Nanobody replacements against an antibiotic biosynthesis monooxygenase

An arginine on one of the target's helices stood out at this site, with nanobody side chains gathered around it from both the framework and the loops. The target was an antibiotic biosynthesis monooxygenase from the Terrabacteria group. All structures and changes in binding described here were computed, and none was measured.

Target sequence: MYGLHGRIVATPGGGDALVALLLEGADGLADMESCRLYVISRDLKDPDAAWITEVWTDRAAHDASLKDERVREVIRRARPLIASMSDSMELVPVGGKGL

Starting nanobody: QVQLVESGGGLVQAGGSLRLSCAASGNLSGIGLYGWYRQTPGSQRELVATILKIKDDSAGNTNYVDSVKGRFTISGDNAKNTVYLQMSSLKPEDTAVYYCNLWELLSLSRLAGEYWGQGTQVTVSS

Residues are numbered sequentially along each chain, without an antibody numbering scheme. The arginine was target R79, met by binder L33, Y37, T50, N101 and W103. The binder's CDR2 loop lay against target R72 and R76, while CDR3 reached strand residues including L4, I52, E54, M85 and E90. Each candidate was made from the best design so far, called the baseline.

1. L108W, in CDR3, left predicted affinity about the same. The leucine had rested against target I75, and the larger tryptophan kept that contact while also reaching Y38. The added surface brought no evident benefit, and the starting design remained the baseline.

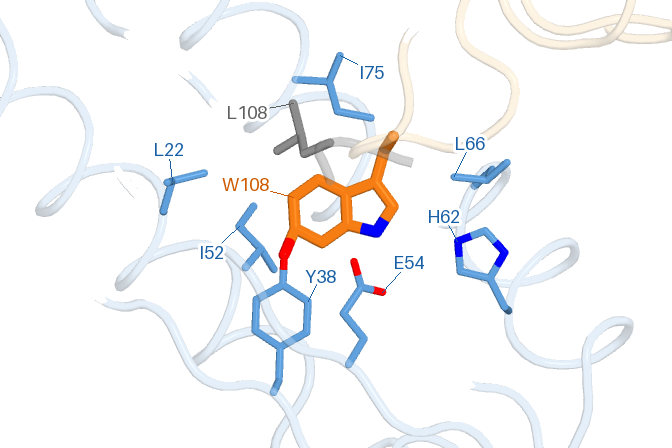
L108W near target Y38 and I75, with the old side chain gray, the new one orange and target residues blue. The close-ups each come from a single predicted structure, whose polar contacts are dashed; the text goes by what most predictions agree on, which may be fewer bonds.

2. With S107G, in CDR3, predicted affinity rose. The serine had only grazed target L4, E54, H62, L66 and M85, and glycine also made little contact, but neighbouring binder L108 now reached target A78. Glycine's flexibility may have let the loop settle more comfortably. The replacement was kept.

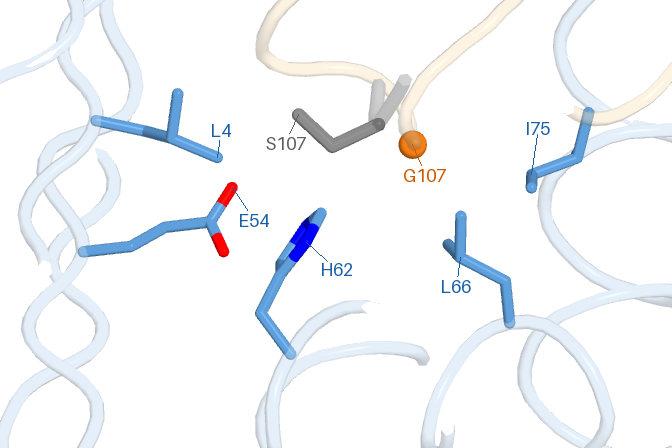
S107G with target L4, E54, H62, L66 and I75.

3. The candidate carrying I54V in CDR2 and R110V in CDR3 was predicted to bind better and became the baseline. Binder position 54 stayed against target R72. Position 110 gave up a salt bridge to target E90, kept S88 and gained L4, a natural partner for valine. Binder L106 now met target L4 and E90, and binder S109 formed a hydrogen bond with target G6, backbone to backbone. Neither replacement could be credited alone.

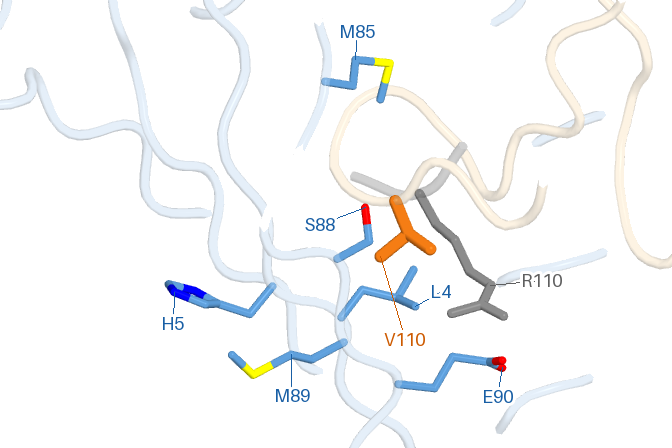
R110V with target L4, S88 and E90.

4. G30R, in CDR1, lowered predicted affinity and was dropped. Where glycine had no steady contact, arginine formed a salt bridge with target D63 but also approached the positively charged R59. Binder L52 and V54 both came away from target R72, so in this setting the new bridge may have cost too much packing elsewhere.

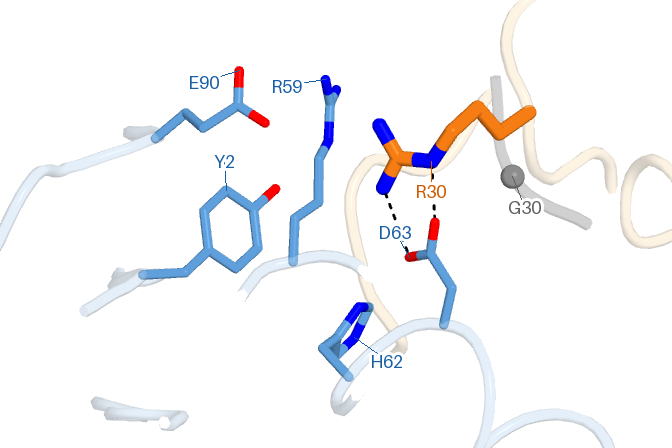
G30R with target R59, H62 and D63.

5. Predicted affinity fell sharply for I31R in CDR1 with S109A in CDR3, and the baseline stood. Binder I31 had touched target L66 and I75, and S109 had hydrogen-bonded to target G6 and E54. The candidate could not be placed reliably on the target, leaving no new contacts to interpret. A charge facing those hydrophobic helix residues was a plausible but unproven cause.

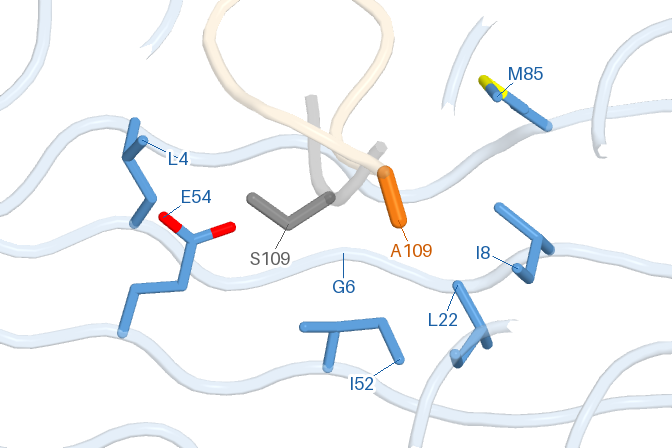
S109A with target G6, I52 and E54.

6. L33I in CDR1 with S109A in CDR3 raised predicted affinity, and both were carried forward. Isoleucine kept target R79 and added I75. Alanine lost the serine's hydrogen bonds but nestled against the nonpolar target residues G6, I8 and I52. Binder framework residues N61 and N63 gained hydrogen bonds to target E69 and R76, respectively. Since alanine was acceptable here, I31R became the likelier problem in candidate 5.

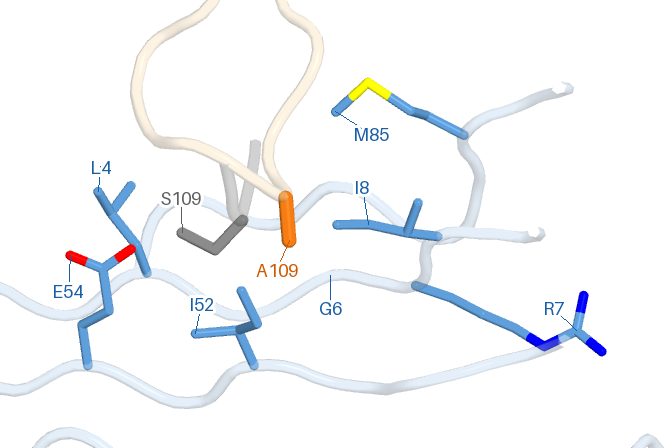
S109A with target G6, I8, I52 and E54.

7. V54I and G107S, which restored starting residues in CDR2 and CDR3, gave a candidate predicted to bind worse. Isoleucine touched only target R72, whereas valine had also reached L66 and K67. Serine gained a hydrogen bond to target E54, but binder N61 lost its bond to target E69. The new bond apparently did not repay the losses, and neither reversal was kept.

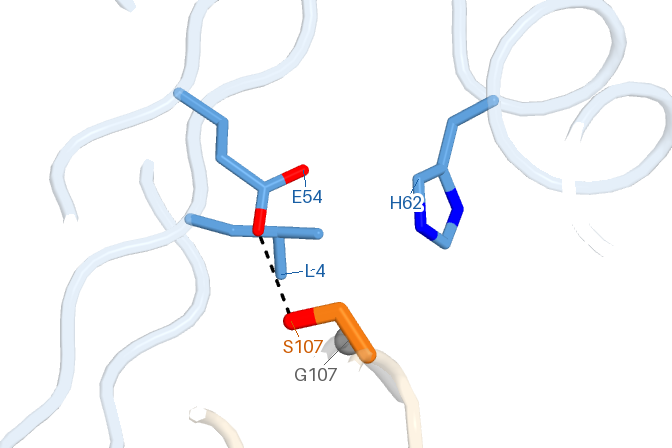
G107S with target L4, E54 and H62.

8. G30M and I33Y in CDR1, with L52W in CDR2, brought a large fall in predicted affinity and were discarded. Methionine reached target D63, and tyrosine added a hydrogen bond to the backbone of target I75. Tryptophan kept I75 but lost the leucine's contacts with target R72 and R76. Together, the larger side chains may have crowded the helix.

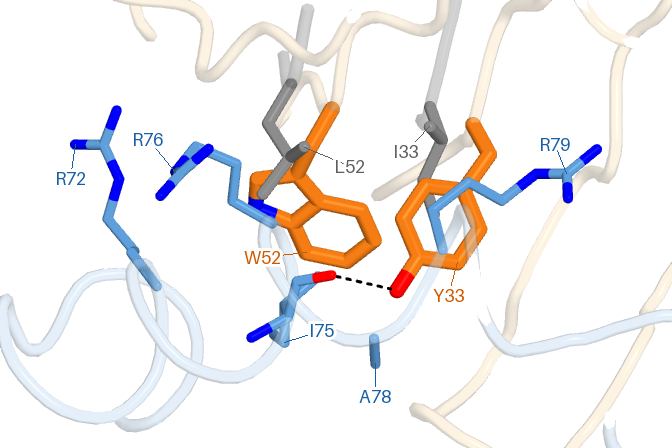
I33Y and L52W with target R72, I75, R76 and R79.

9. With I33M alone, in CDR1, the nanobody was predicted to bind far worse, so isoleucine stayed. Both side chains touched target I75 and R79, and these direct contacts did not explain the drop. Binder N61 lost its bond to target E69, and binder N63 its packing against target R76. The stiffer isoleucine perhaps held the framework in a better position.

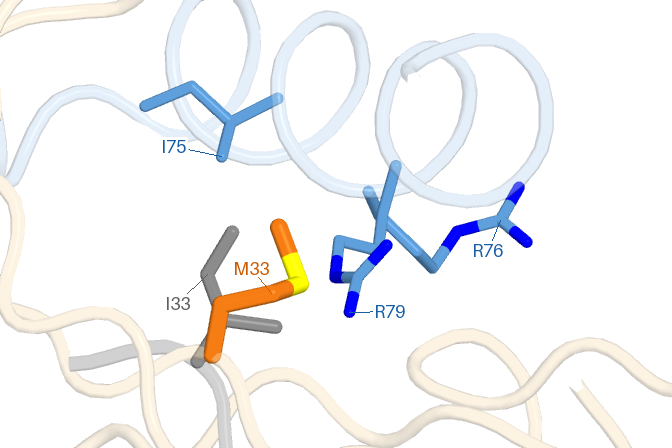
I33M with target I75, R76 and R79.

10. Predicted affinity fell with L105F in CDR3, which was set aside. Leucine had touched target M85, and the ring reached I75, R79 and I82 as well. Meanwhile binder L52, V54 and N61 lost contacts with target I75, K67 and E69, respectively. The ring seemed to gain its contacts at other residues' expense.

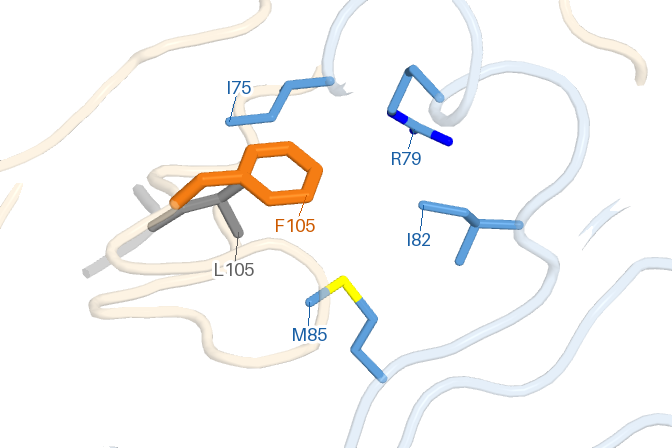
L105F with target I75, R79, I82 and M85.

11. The CDR2 pair D57S and A59G lowered predicted affinity, leaving the baseline unchanged. The aspartate had formed a salt bridge with target R72, which the alanine had brushed, and neither new residue held a steady contact. The lost bridge, a looser loop or both could have been responsible.

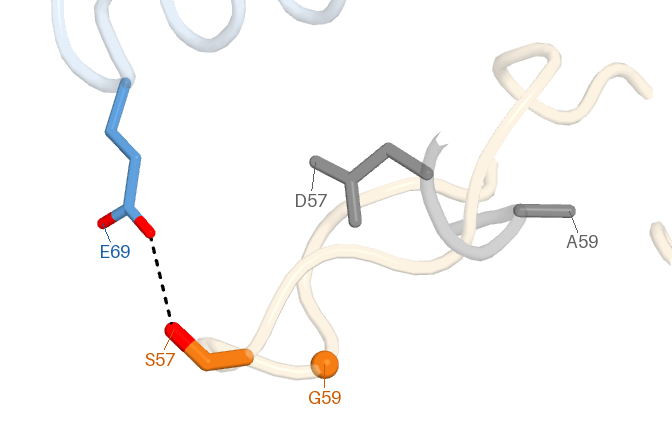
D57S and A59G with target E69, the old binder laid onto the new pose.

12. G30R, tried again in CDR1, raised predicted affinity and joined the baseline. Glycine had only skimmed target L66. Arginine formed salt bridges with target D63 and E90 and hydrogen-bonded to Y2, though it still lay near R59. The baseline had acquired L33I and S109A since candidate 4, which may have positioned the arginine to reach these extra partners.

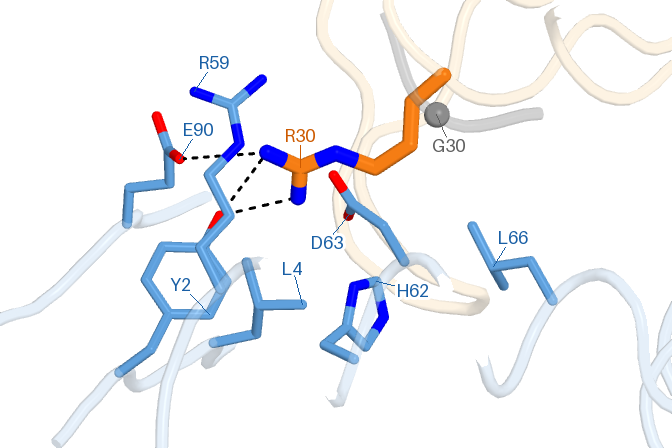
G30R with target Y2, R59, D63, L66 and E90.

13. A candidate with R30L in CDR1 and L106N in CDR3 was predicted to bind worse and was not kept. Binder L30 still touched target D63 and L66 but could supply neither the salt bridges nor the bond to Y2. Binder N106 stayed against target E90 and hydrogen-bonded to it. The lost charge pairing was a plausible cost, although either replacement could have contributed.

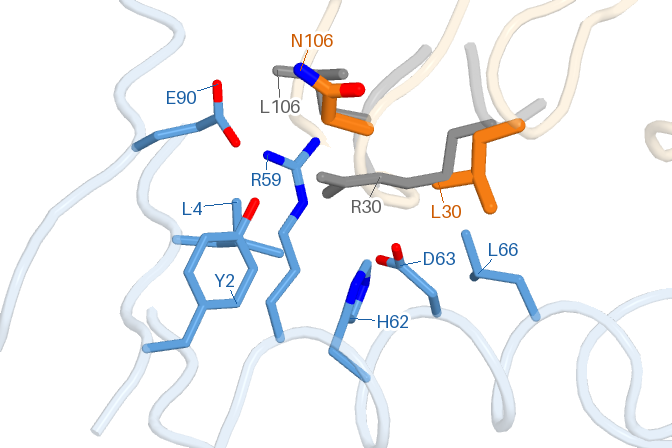
R30L and L106N with target Y2, H62, D63, L66 and E90.

14. Predicted affinity rose with I31F, D57G and A109Q, one in each CDR, and all were kept. Phenylalanine spanned target L66 and I75, where isoleucine had touched only L66. Glutamine preserved the alanine's packing, and its amide hydrogen-bonded to target E54 and the backbone of L4 and I52. Glycine gave up the salt bridge to target R72, but the backbone of binder S58 bonded to that arginine instead. The individual contributions could not be separated.

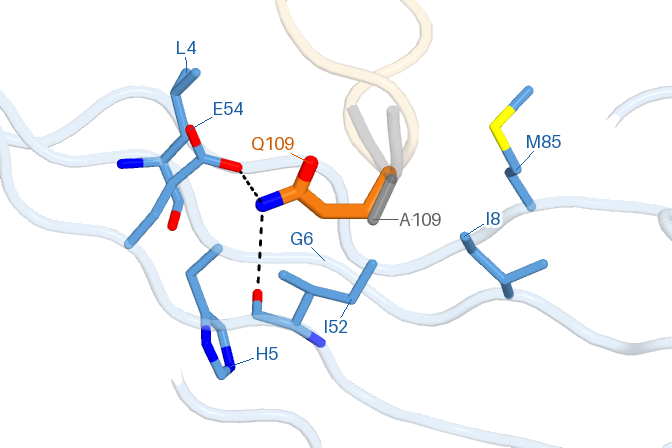
A109Q with target L4, H5, G6, I8, I52 and E54.

15. L105Y, L106H and V110Y, all in CDR3, sent predicted affinity steeply down and were dropped. The old side chains had rested on target M85, E90, and L4 with S88, respectively. No dependable bound arrangement emerged, so a poor fit of larger, more polar rings against the strands remained a guess.

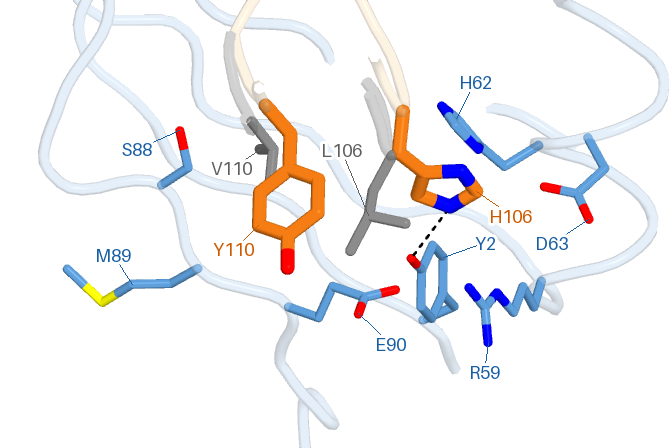
L106H and V110Y with target Y2, S88, M89 and E90.

16. With D56E in CDR2 and L108D in CDR3, the candidate was predicted to bind much worse, and the baseline held. Position 56 lost only a glancing contact with target K67. Binder L108 had lain against target A78 and I82, whereas aspartate found no steady partner. Offering a charge to that hydrophobic patch was probably the greater cost.

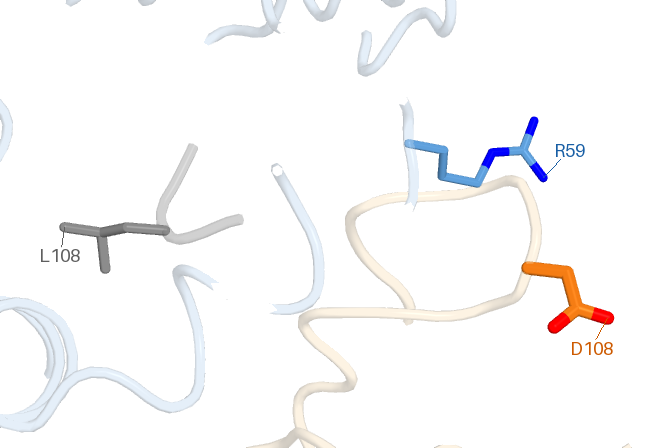
L108D with target R59, the old binder laid onto the new pose.

17. L105Y alone, in CDR3, reduced predicted affinity, so leucine stayed. Tyrosine left target M85 for L66 and I75, and binder R30 lost its hold on target Y2. As with phenylalanine, a ring at this position appeared to disturb other parts of the interface.

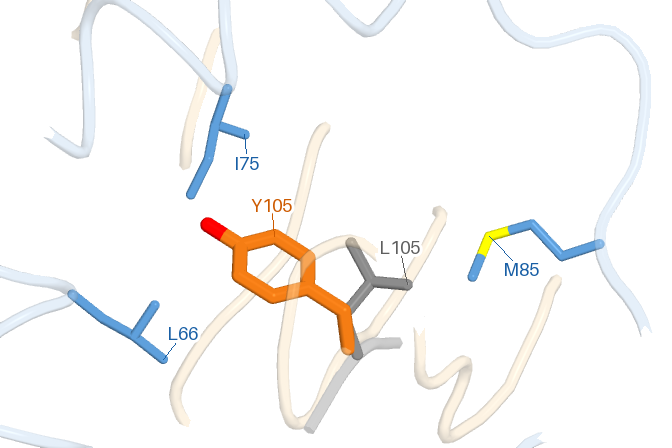
L105Y with target L66, I75 and M85.

18. Predicted affinity fell a long way for D56I in CDR2 with L105M and L106Y in CDR3, and none was retained. Isoleucine made no steady contact, while positions 105 and 106 kept their target partners, M85 and E90. Binder R30 again parted from target Y2, but the contacts did not fully explain so large a fall.

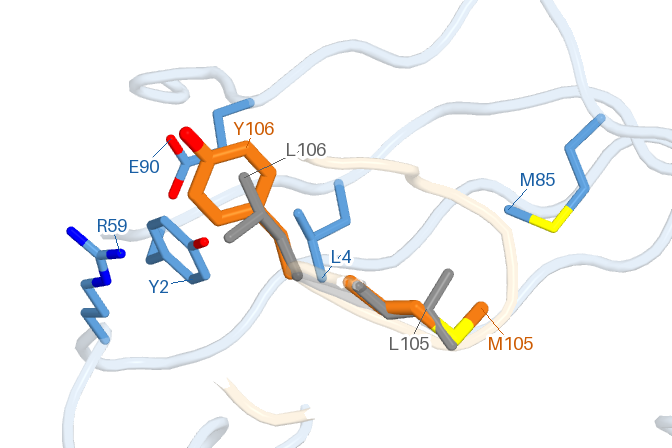
L106Y and L105M with target Y2, M85 and E90.

19. The candidate with only L106N, in CDR3, was predicted to bind far worse and was discarded. Leucine had lain against target E90, and with asparagine no trustworthy complex was obtained. The leucine's nonpolar bulk may have supported the loop. This also cautioned against blaming candidate 13 on R30L alone.

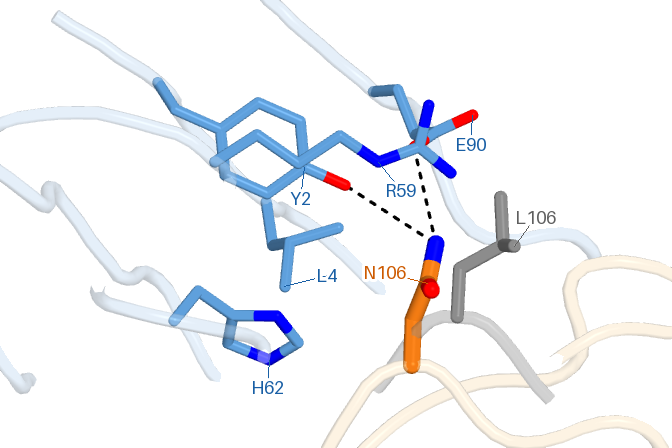
L106N with target Y2, L4, H62 and E90.

The best design overall was candidate 14, predicted to bind far better than the start and modelled with a confident interface. Relative to the starting nanobody, it carried G30R, I31F, L33I, I54V, D57G, S107G, S109Q and R110V.

Final nanobody: QVQLVESGGGLVQAGGSLRLSCAASGNLSRFGIYGWYRQTPGSQRELVATILKVKDGSAGNTNYVDSVKGRFTISGDNAKNTVYLQMSSLKPEDTAVYYCNLWELLGLQVLAGEYWGQGTQVTVSS

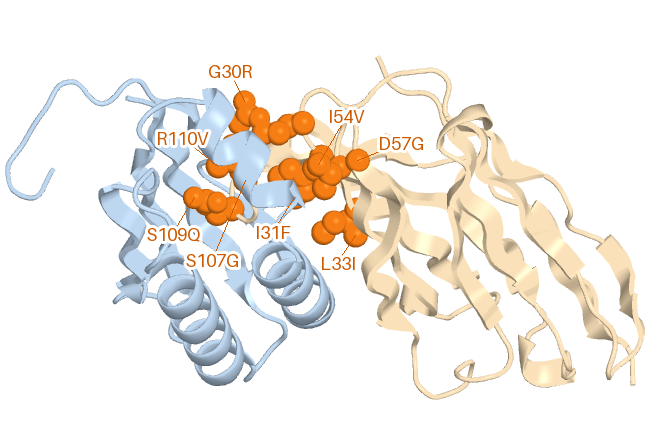
The final complex, with the target pale blue, the binder pale orange and side chains that differ from the start as orange spheres.

Along the target's helices, the predictions favored closely fitted hydrophobic side chains. Binder F31, I33, L52 and V54 covered target L66, R72, I75 and R79, and binder L108 met target A78 and I82. Binder Y37, N61 and N63 supplied hydrogen bonds and W103 supplied packing, although none of these was varied. Arginine at binder position 30 was favored when it reached target Y2 and E90 as well as D63. The salt bridge from binder D57 was dispensable in a design where the loop's backbone engaged target R72.

Against the strands, the predictions favored leucines at binder positions 105 and 106, glycine at 107 and a compact valine at 110. At 109 they favored a glutamine able to bond to target E54 and the strand backbone. The choices at 31, 54, 109 and 110 were tested only alongside other replacements.

The predictions argued against rings at binder position 105, methionine at 33 and asparagine at 106. Less certainly, they argued against charges at 31 or 108 and added bulk at 33 and 52 together. A new contact did not reliably raise predicted affinity, and several side chains that gained one did so while the binder lost contacts along the target's helices.